The target is the twin-arginine translocation pathway signal protein from Rhodobacterales.

Target sequence: MTVSWVGQQAFGMALGATLLCANPVSAFVTAPCGPEFSPLTITEPWEESSRTFAEGAIRIFEIFIDPNVASGAALGILHPNAPGSDSYRTCTAIYAGDQFRYFAQAFVADATAVYDASVGLIITVPVAFADGNGPVMLRFAVNQATGVVRLL

Starting binder sequence: QRLDAEDPNLTPAEIAMYVKYVSAMLAKNLKSAEGNRDDSEKFASIRRAADKLEEGIRALKEKKGVDTTELEAQAAELRRELA

Here is the predicted structure of the unmutated complex.
Amino acid sequence: MTVSWVGQQAFGMALGATLLCANPVSAFVTAPCGPEFSPLTITEPWEESSRTFAEGAIRIFEIFIDPNVASGAALGILHPNAPGSDSYRTCTAIYAGDQFRYFAQAFVADATAVYDASVGLIITVPVAFADGNGPVMLRFAVNQATGVVRLL
Amino acid sequence: QRLDAEDPNLTPAEIAMYVKYVSAMLAKNLKSAEGNRDDSEKFASIRRAADKLEEGIRALKEKKGVDTTELEAQAAELRRELA
């Protein structure tokens, strides 16, 4: 298990390859919640896999889509939608951003939150990966005024 | 950045956090893999991760002033369940 790719090119290098190497493998991604976000997939027990913030305006929860794999988890975020939207509330998903769409576990019960007036509610969730590396502290901001979830 | 258990620059606090969350994840996955134990991708991943957990604990044990007794007991129990 080597990480020599990281150390050889702090900077400067071949043209096109540099762009691919400049984006580390630990990046998460956001997307609208897909159909796999449902009551059937919320990780049991729900009281450990789900939490609310902002007096219930924001809920985070883990799903686990396939008991036959170790990497089947993603994080769902229910939050206020953008002003003028068709629905009051919306669902944003956070997935692993490397070669796998799902991570192994999000430890929702250990999540912490800090409010920052410039970005919104900053939530931090420990996330484990099936390859035995991690955890990674997943950090994101929910801006209730705009309905935007931003990875930090 | 994911913590790499083989990284020699990890602090004791980082290794402890790694052990806490990796062991919790492994315990959960081992229980849910009970009915699908043979040759499953999940079981193979659990074994690989358990190996890395043990390496992280060994690295932590070599650091001065660190007591790894509880971590070693947790890892040993997990390994027994994998047998």

Every verdict on binding here was computed from the interface of a predicted structure, and nothing was measured.

## Mutant 1: S32N, A49R

S32N in the binder's first helix and A49R in its second were together computed to be strongly unfavorable. S32 had grazed target P67, and A49 target A130 and G132. The mutant could not be placed reliably, perhaps because arginine was too large to sit beside that loop. The starting design remained the running best.

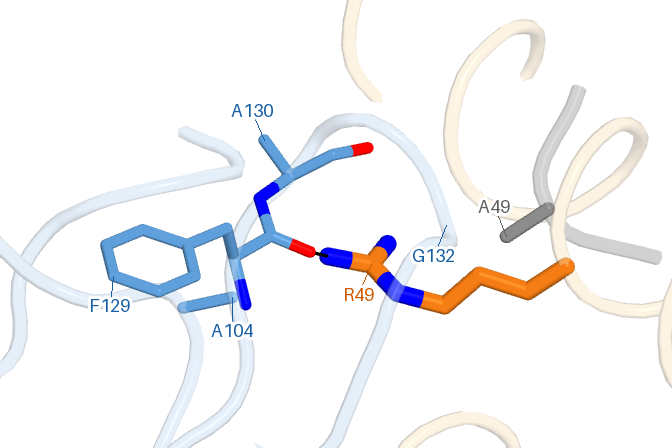
A49R near target A104, F129, A130 and G132, with the old side chain gray, the new one orange and target residues blue. Each close-up shows one of several predicted models, with close polar atoms joined by dashes; the text follows the consensus of the predictions, so the two can differ.

## Mutant 2: K42T, K52I

Two mutations in the second helix, K42T and K52I, were computed to be highly unfavorable and were dropped. K42 had lain along target N68, V69 and A70 and hydrogen-bonded to the P67 backbone, while K52 had touched target G132 and bonded to N133. Shorter, branched side chains probably could not replace these bonds.

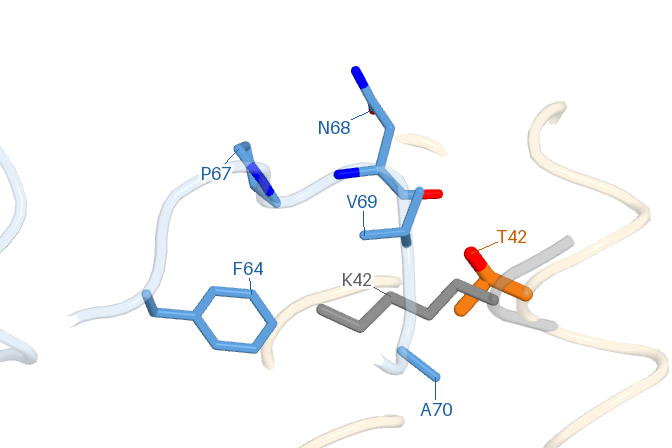
K42T laid onto the earlier pose, beside target F64 and P67 to A70.

## Mutant 3: L3M, A24H

Pairing L3M in the binder's N-terminal loop with A24H in its first helix was computed to be very unfavorable. L3 had bonded to target G134 through its backbone, which methionine could also do. A24 had rested against target F107, so crowding by histidine seemed the likelier cause. Neither mutation was kept.

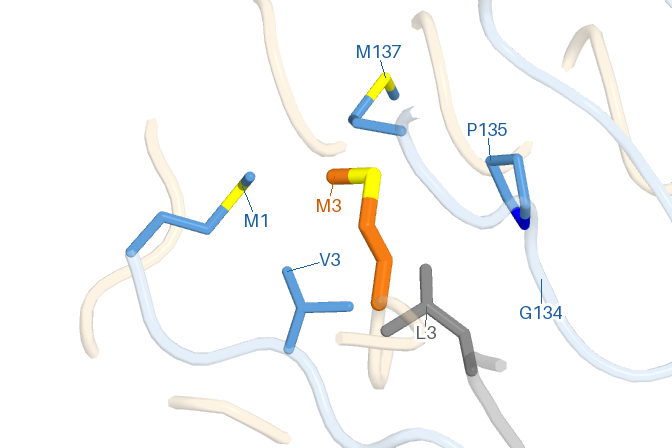
L3M with target M1, V3, G134, P135 and M137.

## Mutant 4: Y18L, Y21F

Replacing two tyrosines of the first helix, through Y18L and Y21F, was computed to be unfavorable by a wide margin, and both tyrosines stayed. Y18 had hydrogen-bonded to the target's G132 backbone. Y21 had nestled among target F107, P126 and P135 and bonded to D110. Losing both hydroxyls may explain why no dependable binding mode emerged.

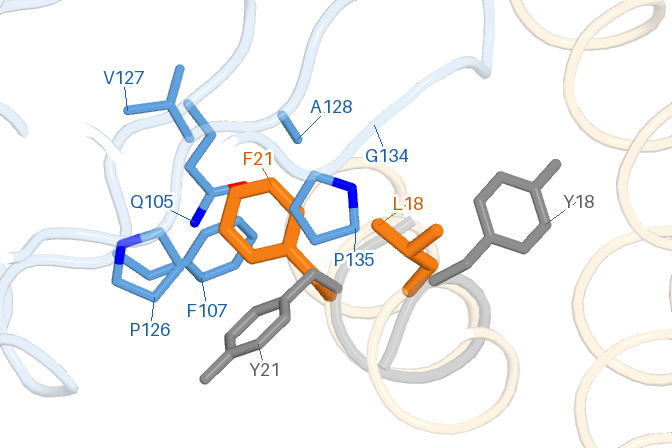
Y21F and Y18L on the earlier pose, near target F107, P126, A128, G134 and P135.

## Mutant 5: N29S, K42A

The mutant carrying N29S and K42A, one in each helix, was computed to be markedly unfavorable and was set aside. N29 and K42 had both touched target A70, with the lysine extending along the loop to P67. Shortening both presumably left that loop poorly held.

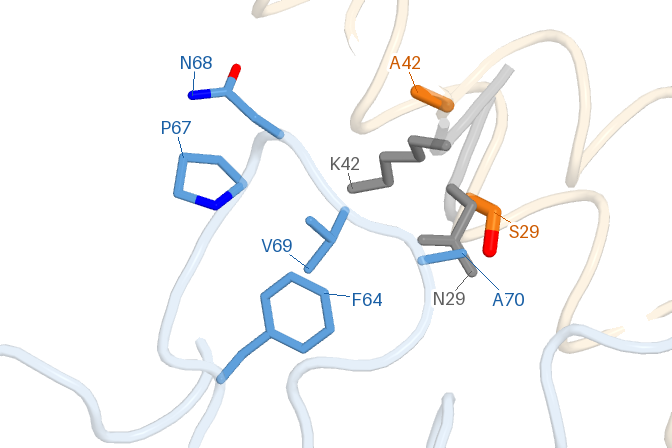
K42A and N29S on the earlier pose, facing target F64 and P67 to A70.

## Mutant 6: Y18F, K42A

Y18F with K42A was computed to be strongly unfavorable, leaving the running best unchanged. Phenylalanine retained the ring but lacked the hydroxyl that had reached target G132, and alanine could not bond to target P67. Either loss might have been responsible.

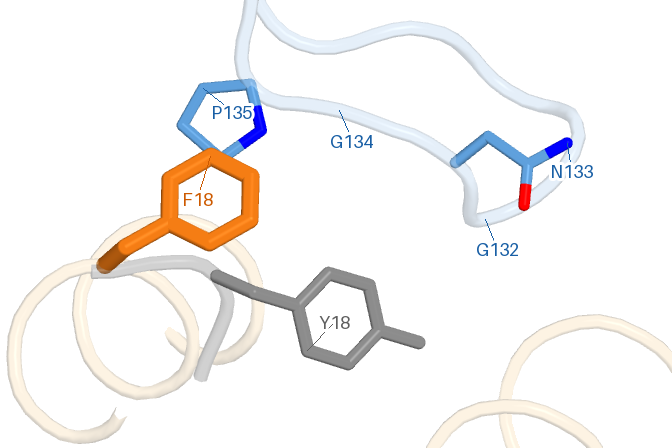
Y18F on the earlier pose, beside target G132 to P135.

## Mutant 7: L3Q, Y21F

Together, L3Q and Y21F were computed to be very unfavorable and went no further. Glutamine put a polar group where leucine had leaned on target G134, and phenylalanine could not hydrogen-bond to target D110. As in mutant 4, the Y21 hydroxyl was implicated but not isolated.

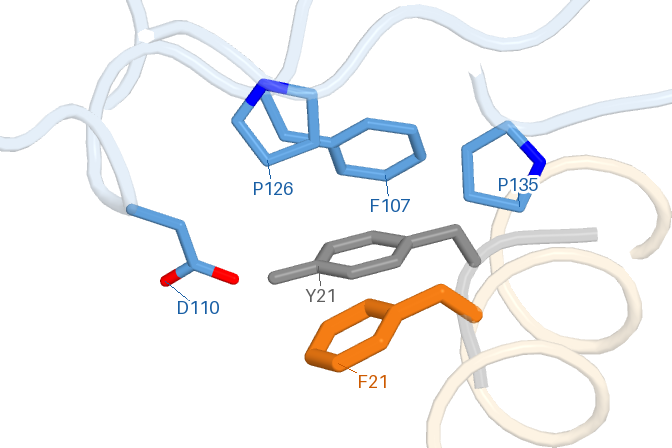
Y21F on the earlier pose, among target F107, D110, P126 and P135.

## Mutant 8: M17R, A24N

In the first helix, M17R and A24N were computed to be highly unfavorable, and both were discarded. M17 had covered target P135 and M137, and A24 had met target F107. These nonpolar partners probably offered little compensation for stripping water from a charge or an amide.

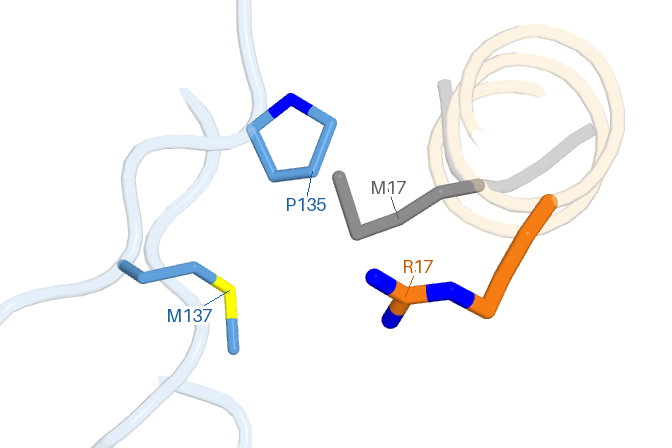
M17R on the earlier pose, next to target P135 and M137.

## Mutant 9: N29S, K42I

N29S, now combined with K42I, was computed to be sharply unfavorable and was not retained. Isoleucine offered the target's P67 to A70 loop more nonpolar surface than alanine had, but still no side-chain hydrogen bond. Lysine's reach may have mattered, although N29S was common to this mutant and mutant 5.

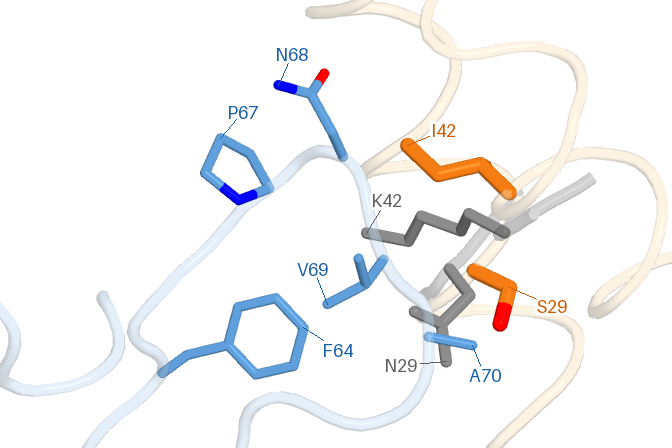
K42I and N29S on the earlier pose, with target F64 and P67 to A70.

## Mutant 10: Y21Q, A49S

The combination of Y21Q and A49S was computed to be strongly unfavorable and was dropped. Glutamine can form hydrogen bonds, but it lacked the broad ring that had lain against target F107, P126 and P135. That seemed a greater loss than the small change at binder A49, which had only brushed the target.

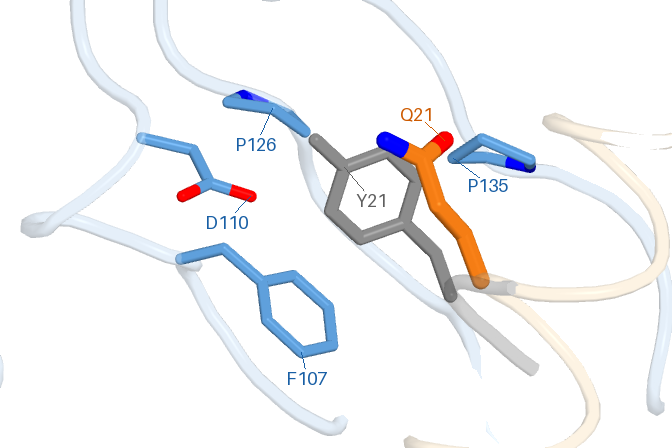
Y21Q on the earlier pose, among target F107, D110, P126 and P135.

## Mutant 11: A5V, Y18N

A5V in the N-terminal loop and Y18N were computed to be very unfavorable, so the starting design still stood. A5 had made no lasting contact with the target. Suspicion therefore fell on asparagine, probably too short to reproduce the bond from Y18 to the target's G132 backbone.

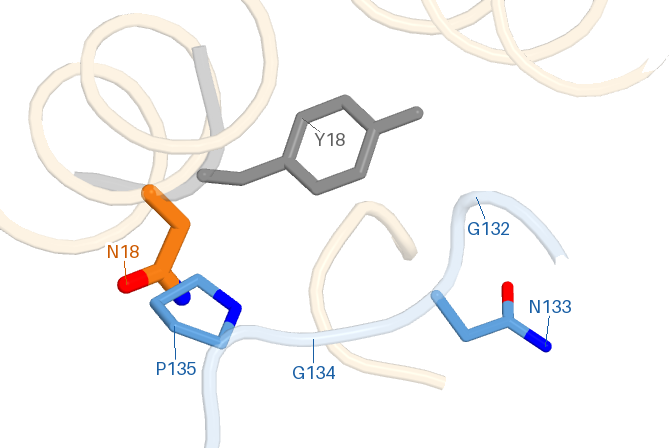
Y18N on the earlier pose, beside target G132 to P135.

## Mutant 12: Q1S, N29H

Q1S at the N-terminus and N29H in the first helix were computed to be strongly favorable, and this mutant became the running best. Where N29 had touched only target A70, histidine fitted against F64, A70 and A104 and hydrogen-bonded to the backbones of both alanines. A ring with polar nitrogens plausibly suited this mix of nonpolar side chains and exposed backbone.

S1 skimmed target P135 and V136 just as Q1 had, so histidine was the likelier contributor, though it was never tested alone. Elsewhere, binder L3 gained a backbone bond to target P135, binder Y18 settled against target G132 and P135, and binder N36 lost its bond to target N68.

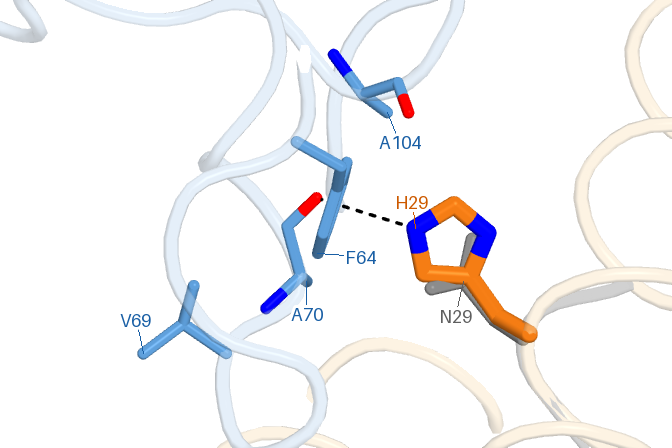
N29H with target F64, V69, A70 and A104.

## Mutant 13: Y21H, R48S

Against the new running best, Y21H and the second-helix mutation R48S were computed to be highly unfavorable, and neither was kept. Serine could not maintain the salt bridge from R48 to target D131. The smaller histidine may also have failed to match tyrosine's packing against target F107, P126 and P135 or its bond to D110.

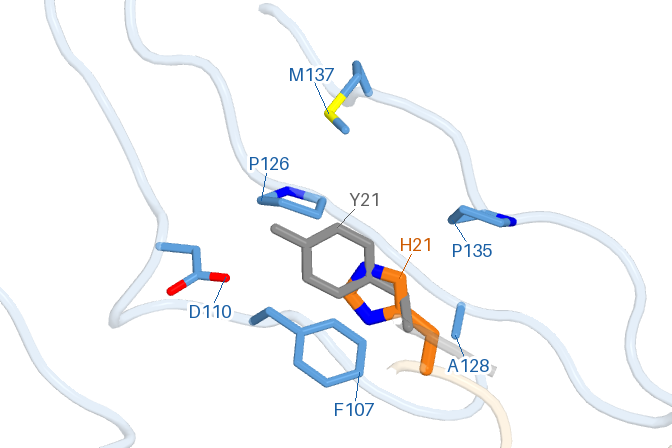
Y21H on the earlier pose, near target F107, D110, P126 and P135.

## Mutant 14: S1M, Y18G

S1M with Y18G was computed to be unfavorable by a large margin and was set aside. S1 had been peripheral, but Y18 had bonded to target G132 and lain across G132, G134 and P135. Glycine removed that side chain entirely and may also have loosened the helix.

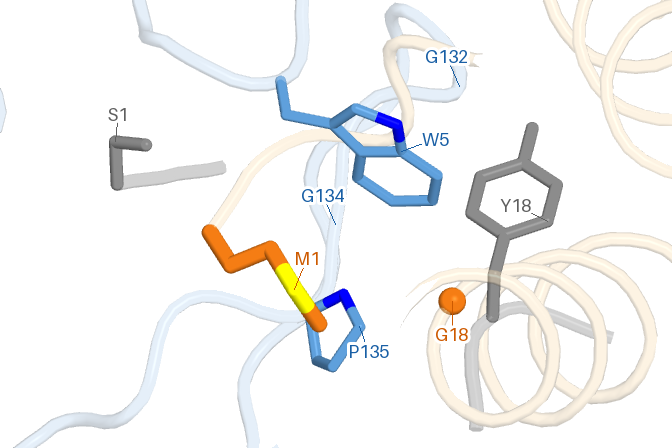
Y18G and S1M with target W5, G132, G134 and P135.

## Mutant 15: S1W, M17G

Introducing S1W and M17G was computed to be markedly unfavorable, and the running best held. Glycine gave up methionine's nonpolar contact with target P135 and M137. A bulky tryptophan at the lightly engaged terminus apparently did not compensate, and could have interfered.

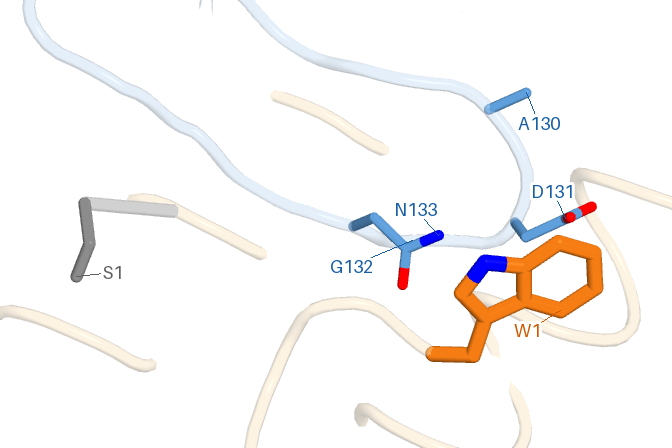
S1W on the earlier pose, near target A130 to N133.

## Mutant 16: L3Y, Y21M

L3Y and Y21M were jointly computed to be very unfavorable and were discarded. L3 had made backbone bonds to target G134 and P135, a pairing that a larger side chain might disturb. Methionine at binder position 21 remained hydrophobic but offered neither a ring for target F107 nor a hydroxyl for D110.

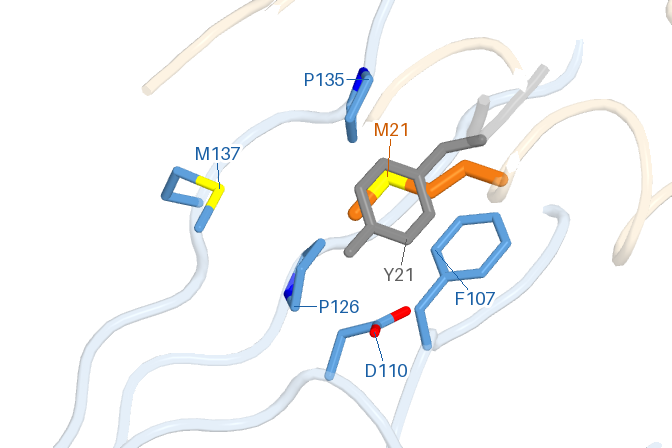
Y21M with target F107, D110, P126, P135 and M137.

## Mutant 17: A27G, K64H

A27G in the binder's first helix and K64H in its second were computed to be strongly favorable, and both entered the running best. Neither position touched the target consistently before or after, but the binder shifted. Its S1 gained a backbone bond to target M137, its R2 bonded to the target's G134 backbone, and its M17 reached target F107.

In exchange, R2 lost its salt bridge to target D98 and its contact with F129, and binder L3 lost its backbone bond to target G134. The effect was presumably indirect, and the contacts did not reveal which mutation caused it or how.

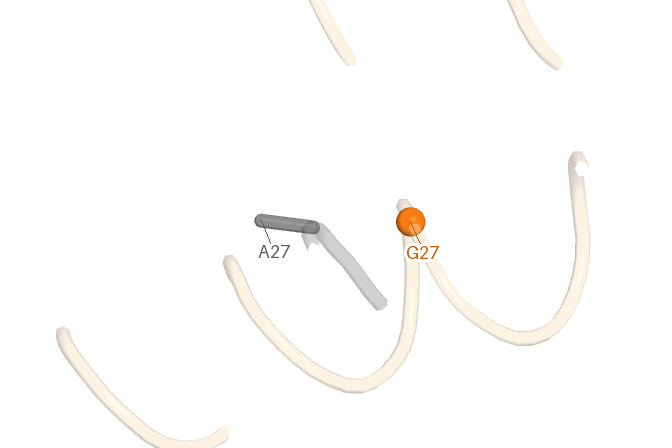
A27G, with no target residue close enough to be drawn.

## What this target wants

The best design overall was mutant 17, which carried Q1S, A27G, N29H and K64H and was computed to be far more favorable than the start.

Its sequence: SRLDAEDPNLTPAEIAMYVKYVSAMLGKHLKSAEGNRDDSEKFASIRRAADKLEEGIRALKEKHGVDTTELEAQAAELRRELA

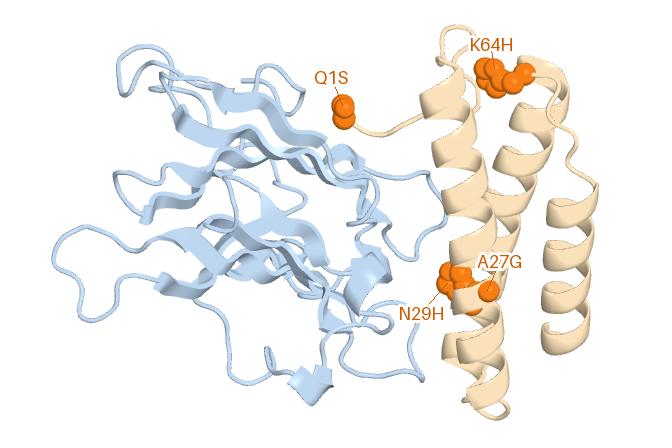
The whole final complex, with the target pale blue, the binder pale orange and side chains that differ from the start as orange spheres.

In this confidently modelled complex, the binder's N-terminus ran along the target, with backbone bonds from S1 to target M137 and from L3 to target P135, and a salt bridge from R2 to target D131. The first helix carried most of the remaining interface. Some partners had changed: binder Y21 now bonded to the target backbone at G132 to G134, and binder H29 to that of A130.

The predictions favored tyrosines at binder positions 18 and 21 against the target's G132 to P135 loop, whose glycines leave the backbone accessible. They favored nonpolar M17 and small A24 against target F107, and histidine at binder position 29 together with serine at 1. Binder K20, salt-bridged to target D110, and binder M25 and K28, against target A104 and Q105, were also part of the interface but were never varied. Away from the contact surface, G27 and H64 were favored as a pair.

The predictions disfavored mutants that replaced either tyrosine or L3, put arginine or glycine at binder position 17, or put a larger polar residue at 24. Shortening binder K42 was disfavored in the starting pose, although that lysine was absent from the final interface. Because every mutant carried two mutations, each preference at a single position remained an inference.